An exposed leucine, ringed by charged side chains, lies in the helical surface that a DUF86 domain-containing protein presents to the nanobody examined here. All structures and binding outcomes are computed predictions, and none comes from an assay.

Target sequence: MVRRESIEERLKELDEIIQELFKYKDTSSDALKRDLSQRWIIERGLIAGASIIFDVSDHILSEEFGFFAESYEESLSGLFEKGVISEELYRQIRGLGGFRNILIHRYTGIDPDLVFENFHRGLKVFPRFAREVLAWMEMA

Starting nanobody, numbered sequentially rather than by an antibody scheme: QLQLVESGGGLVQAGGSLRLSCTASGSTGVMGWFRQGPGKEREFVAVIYWFISFTYYVDSVKGRFTISRDNAKNTLYLQMNSLKSEDTAVYYCAAREPGSSQYAYWGKGTRVTVSS

Predicted starting complex, target first:
Amino acid sequence: MVRRESIEERLKELDEIIQELFKYKDTSSDALKRDLSQRWIIERGLIAGASIIFDVSDHILSEEFGFFAESYEESLSGLFEKGVISEELYRQIRGLGGFRNILIHRYTGIDPDLVFENFHRGLKVFPRFAREVLAWMEMA
Amino acid sequence: QLQLVESGGGLVQAGGSLRLSCTASGSTGVMGWFRQGPGKEREFVAVIYWFISFTYYVDSVKGRFTISRDNAKNTLYLQMNSLKSEDTAVYYCAAREPGSSQYAYWGKGTRVTVSS
């Protein structure tokens, strides 16, 4: 049985992260190379947003379907297979766990071009994830 | 204490349009419209979520009603087109915190009457 209140609270946190990230929607890879503070804000927002996505995914899978994902890949594929998220979103969002791990475990800095690419992907997939989960909760 | 004030109700002919407004006294997260027809229980009409602006509607109003908001004015809107006699009701603006199962804040309502 899905605890709608807990999921909705986490999706509100994701919404706040999305809103903050959108302030930088017009940035460039060159800006990220030259502005360390801006790059750190974006990197932190991407980490936090990805972490919420996996927390929500694992919560839905366990509470609604009795399924306990053992990896980020399983969390995302599980949501798609159970019909919580669309195939199009799944294709765009897979690999997010790997990118999150790169950001968390870096010791020597991350390629700003990689950050830029995943920032723009995040601006598309983070809102879509939130919308698709909200839609799924309203239909259930 | 969040206060919600509805306006824009009135008498309108079937097929007509009306726009309801709800001014909130402060920041709100999840806002929606409910209605109560004569002799009926209050029913959900529409909801809008946050910055992502996810919206959801009861089936009977899909394609005819549009919920929106202006965050700068703390104002929620319901554009009602192609009105039917079944839409006659007192319309209530409501708000709730994320994660709450209950709408804790309610306006006093605005009456919409659709005549043939």

That leucine, target Leu134, initially meets binder Tyr49, Trp50 and Phe54 in the CDR2 loop. Binder Phe51 rests against target Ile18, Gln19 and Phe22, while Arg96 in CDR3 forms a salt bridge with target Glu8. Each trial edits the baseline, the best design so far.

## Trial 1: Phe51Ile

Phe51Ile is predicted to reduce affinity sharply. The phenylalanine's contacts, including a backbone hydrogen bond to target Asp15, give way to isoleucine packing against target Glu8, Leu11, Lys12 and Leu134. Binder Trp50 loses much of that same patch, suggesting that the neighbours compete.

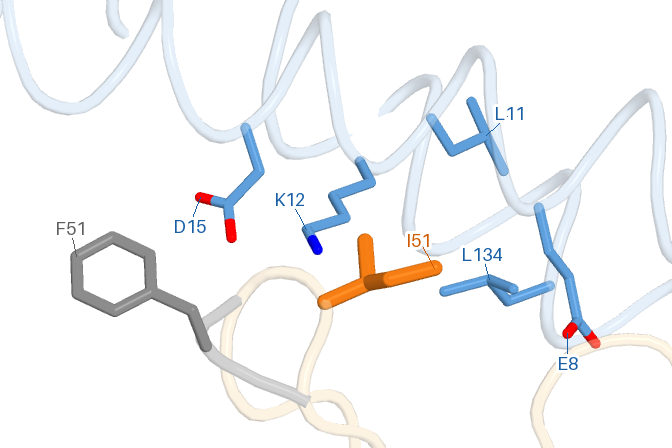
Phe51Ile (old side chain gray, new orange) near target Leu11, Lys12 and Leu134 (blue), with the old binder laid onto the new pose. Each close-up shows one of several predicted models, with close polar atoms joined by dashes; the text goes by what most predictions agree on, which may be fewer bonds.

## Trial 2: Arg96Gly and Gly99Asn

For predicted binding, Arg96Gly with Gly99Asn is highly detrimental. The variant cannot be placed reliably. Glycine cannot reproduce the arginine's salt bridge to target Glu8, but either CDR3 edit could be responsible.

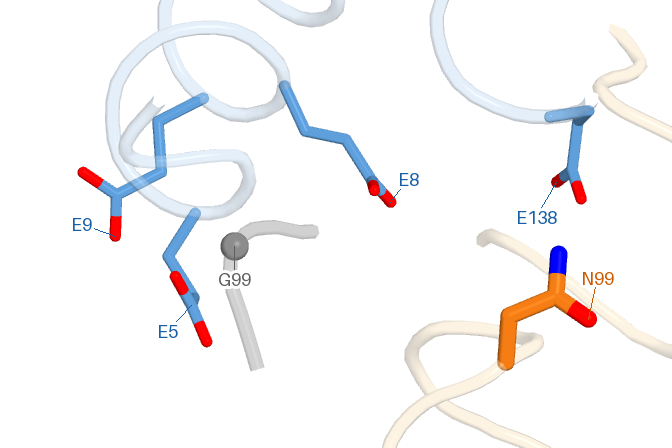
Gly99Asn, overlaid on the earlier pose, near target Glu5, Glu8 and Glu9.

## Trial 3: Ile52Phe

Set against the baseline, Ile52Phe is modelled as a far weaker binder. Isoleucine fits against target Pro127 and Ala130, whereas the variant has no dependable pose. An aromatic ring may be too bulky here.

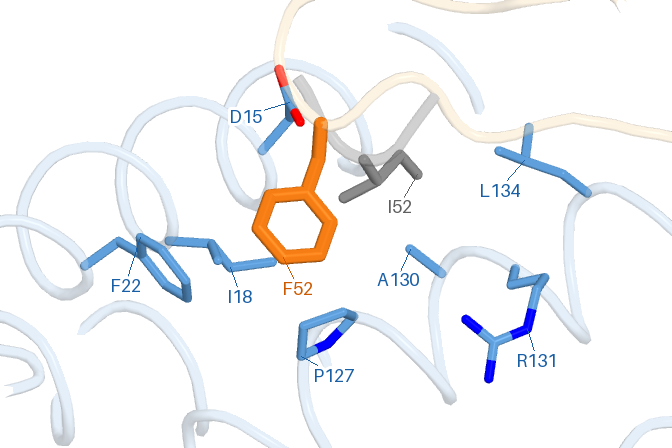
Ile52Phe near target Pro127, Ala130 and Arg131.

## Trial 4: Ile52Val and Pro98Leu

Together, Ile52Val and Pro98Leu are predicted to enhance affinity, and both enter the baseline. Valine lies against target Asp15 and Ala130, while leucine extends proline's contact with target Lys12 to Glu8 and Glu9. The nanobody shifts: its Tyr49 gains hydrogen bonds to target Arg4 and Glu8, its Val47 reaches target Glu138, and its Trp50 leaves target Glu8, Leu11 and Asp15. This trial cannot apportion credit between the edits.

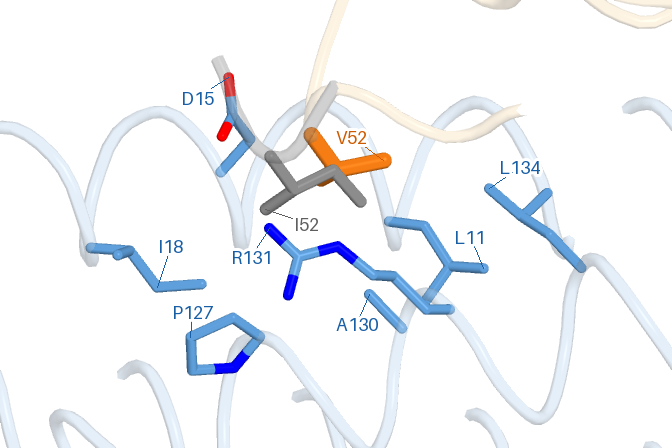
Ile52Val near target Asp15, Ala130 and Arg131.

## Trial 5: Phe51Ile

On this baseline, Phe51Ile is beneficial for predicted binding and is retained. Phenylalanine already sits against target Leu11, Lys12 and Asp15, and isoleucine keeps these contacts while adding Leu134. The reversal from trial 1 plausibly reflects the shifted pose, in which binder Trp50 has vacated much of this patch.

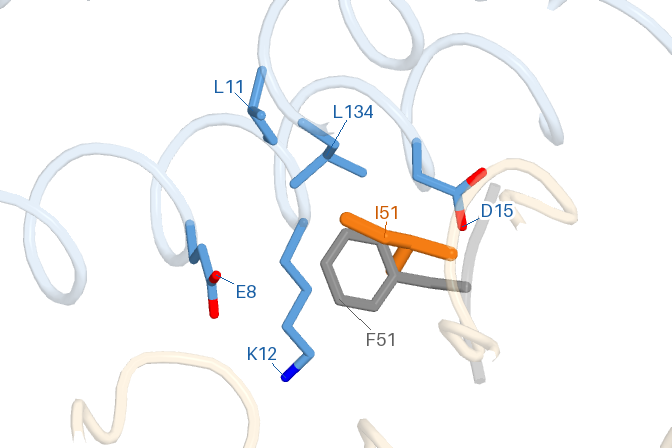
Phe51Ile near target Leu11, Lys12, Asp15 and Leu134.

## Trial 6: Tyr56Lys and Gly99Val

The variant carrying Tyr56Lys and Gly99Val is expected to bind far more weakly than the baseline. Its placement is uncertain. Tyrosine covers target Ala135, Glu138 and Met139, and glycine's backbone hydrogen-bonds to target Glu5 and Glu8, so either replacement could be disruptive.

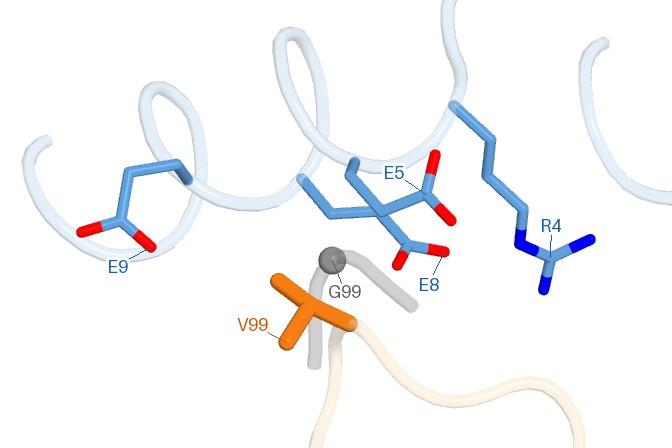
Gly99Val near target Glu5 and Glu8.

## Trial 7: Val47Leu

Val47Leu, just before CDR2, greatly reduces computed affinity. Both side chains touch target Glu138, but binder Tyr56 loses target Ala135, and binder Gly99 loses its backbone bond to target Glu5. The longer leucine may nudge the surfaces apart.

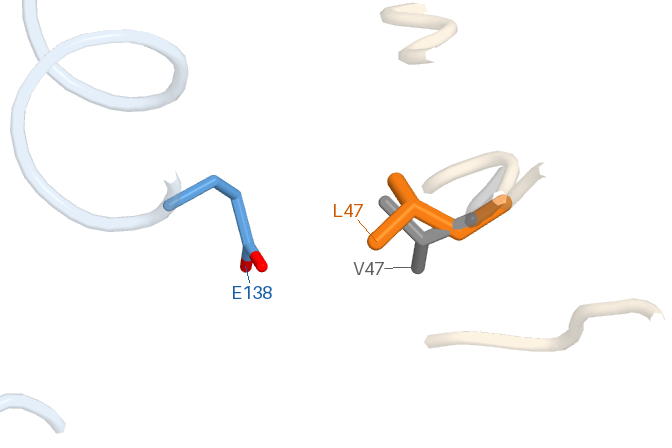
Val47Leu beside target Glu138.

## Trial 8: Phe54Val

As far as modelled binding goes, Phe54Val is severely detrimental. The ring spans target Arg131, Leu134 and Ala135, and no convincing pose emerges without it. Valine is probably too short to cover this stretch of helix.

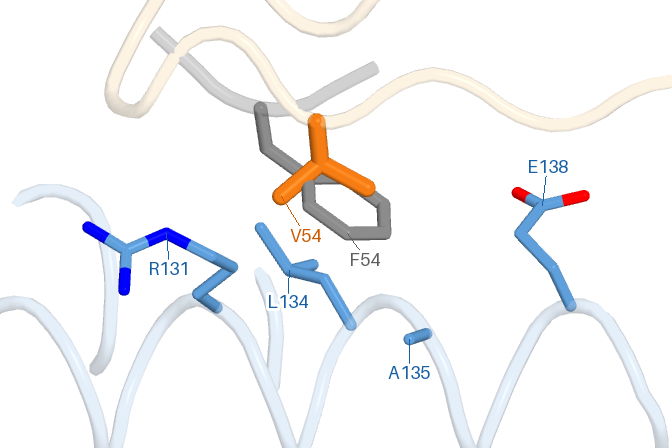
Phe54Val near target Arg131, Leu134 and Ala135.

## Trial 9: Val52Ile

Compared with the baseline, Val52Ile is a weaker predicted binder. Contacts with target Asp15, Ala130 and Arg131 persist, but neighbouring binder Ile51 loses target Leu134. This isolated reversal supports valine, perhaps because an extra carbon crowds the loop.

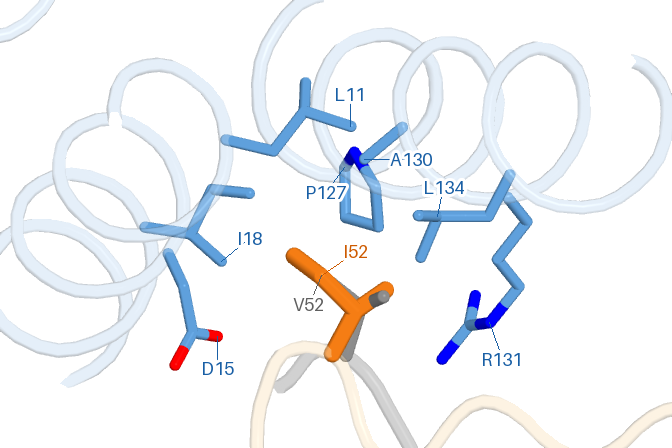
Val52Ile near target Asp15, Ala130 and Leu134.

## Trial 10: Tyr56Ile

Tyr56Ile, just beyond CDR2, is predicted to lower affinity substantially. Isoleucine keeps target Glu138 but loses Ala135 and Met139, and binder Gly99 no longer bonds to target Glu5. The tyrosine's reach appears to matter.

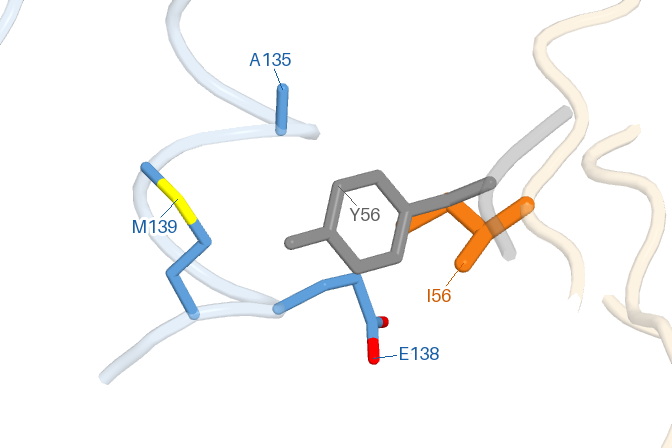
Tyr56Ile near target Ala135, Glu138 and Met139.

## Trial 11: Val52Asn and Gly99Tyr

For computed binding, Val52Asn with Gly99Tyr is strongly detrimental. No reliable arrangement is found. Asparagine may be too polar for valine's place against target Ala130, and tyrosine may obstruct the backbone's approach to target Glu5, but their effects cannot be separated.

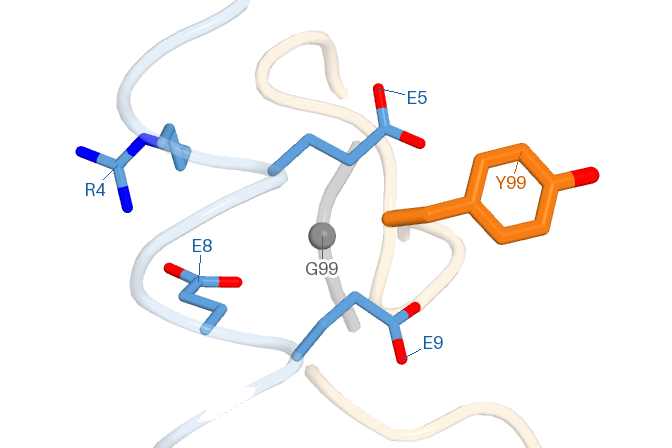
Gly99Tyr, overlaid on the earlier pose, near target Glu5 and Glu8.

## Trial 12: Tyr49Ile

Tyr49Ile is modelled as a much weaker binder than the baseline. Tyrosine hydrogen-bonds to target Arg4, Glu8 and Glu138 and leans on Leu134. Isoleucine only grazes the site, and the pose moves, consistent with losing both hydroxyl and ring.

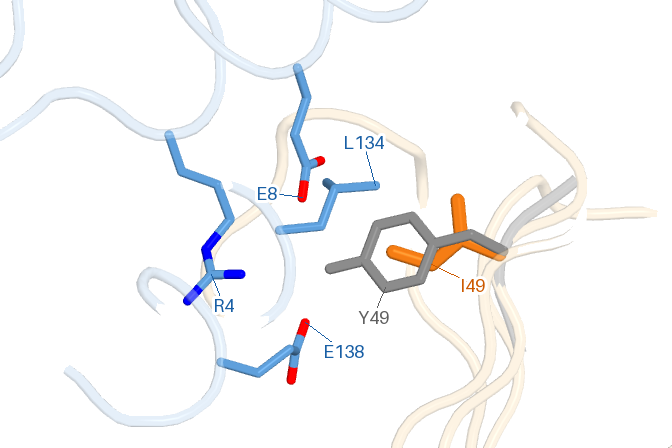
Tyr49Ile near target Arg4, Glu8, Leu134 and Glu138.

## Trial 13: Gly99Ser

Gly99Ser brings a large fall in predicted affinity. Glycine's backbone bonds to target Glu5 and Glu8 give way to marginal contact with Glu5 and Glu9, and binder Arg96 loses a salt bridge to target Glu138. Even a small side chain seems to disturb this close approach.

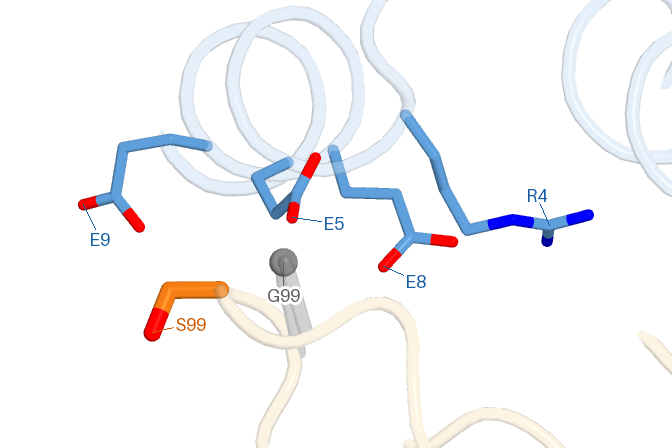
Gly99Ser near target Glu5, Glu8 and Glu9.

## Trial 14: Arg96Leu

Arg96Leu is very detrimental to expected binding. Arginine pairs with target Glu8 and Glu138, despite the nearby positive charge of target Arg4. Uncharged leucine cannot do so, which may explain why the variant has no well-defined pose.

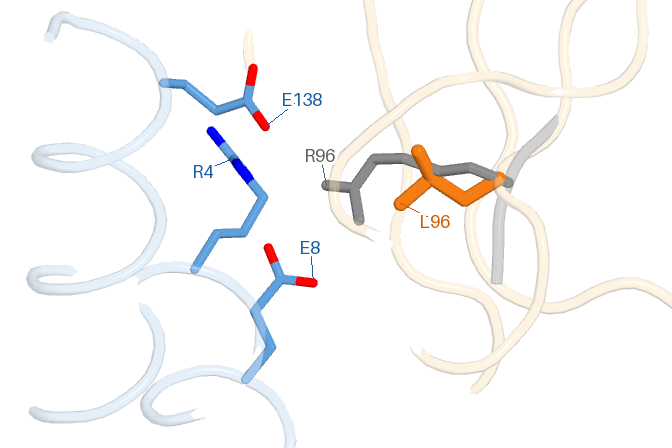
Arg96Leu, overlaid on the earlier pose, near target Arg4, Glu8 and Glu138.

## Trial 15: Tyr49Phe and Arg96Gly

Against the baseline, Tyr49Phe with Arg96Gly gives a far weaker predicted binder. The hydroxyl and positive charge that engage the target's glutamates are both gone, and the pose is unresolved. Since replacing the arginine alone is already costly, the hydroxyl's own contribution remains unknown.

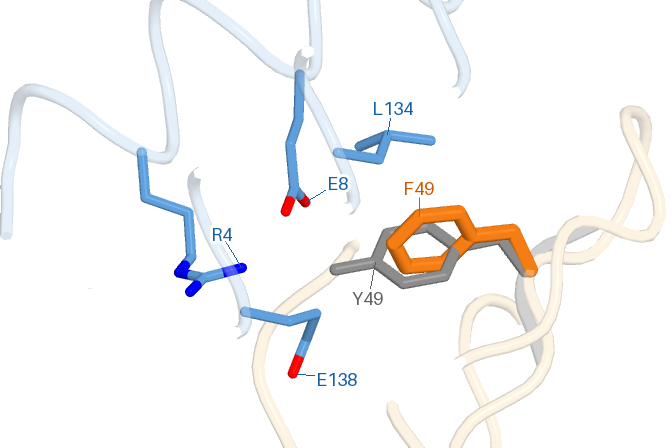
Tyr49Phe, overlaid on the earlier pose, near target Arg4, Glu8 and Glu138.

## Trial 16: Leu98Asn

Leu98Asn reduces modelled affinity steeply. Leucine lies along target Glu8 and Lys12, which asparagine scarcely reaches. Hydrogen bonds from binder Tyr49 to target Glu8 and binder Gly99 to target Glu5 also disappear. The hydrocarbon stems of the charged target residues probably suit a nonpolar partner.

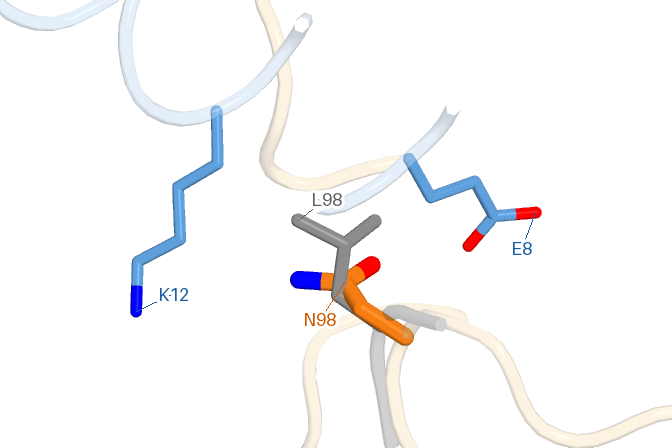
Leu98Asn near target Glu8 and Lys12.

## What the target wants

The best design comes from trial 5, carries Phe51Ile, Ile52Val and Pro98Leu, and is predicted to bind far better than the start, with a confidently modelled interface.

Final sequence: QLQLVESGGGLVQAGGSLRLSCTASGSTGVMGWFRQGPGKEREFVAVIYWIVSFTYYVDSVKGRFTISRDNAKNTLYLQMNSLKSEDTAVYYCAARELGSSQYAYWGKGTRVTVSS

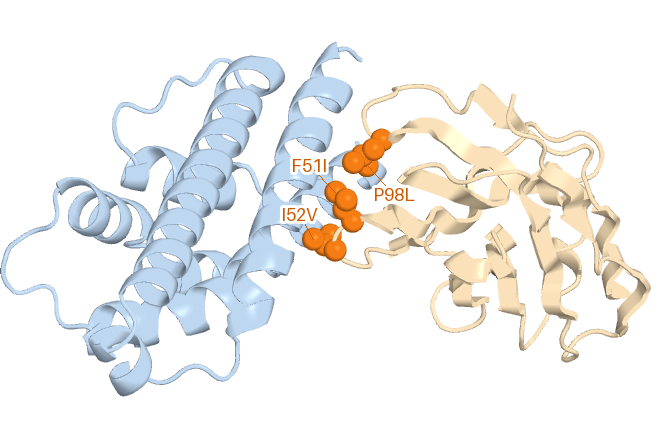
The final complex, with the target pale blue, the binder pale orange and side chains differing from the start as orange spheres.

The predictions favor closely fitted nonpolar side chains beside a polar network. On the binder, Ile51 covers target Leu11 and Leu134, compact Val52 meets target Ala130, and Leu98 lies along target Glu8 and Lys12. Aromatic binder residues Phe54 and Tyr56 span the target helix from Arg131 to Met139. Binder Tyr49 and Arg96 supply hydrogen bonds and positive charge to target Glu8 and Glu138, while Gly99 brings the binder's backbone up to target Glu5.

The same predictions argue against added bulk at binder positions 47, 52 and 99, smaller aliphatic replacements for the rings at 49, 54 and 56, loss of charge at 96, and a short polar side chain at 98. These preferences can depend on the pose: isoleucine at 51 is favored only in the background that already carries Val52 and Leu98.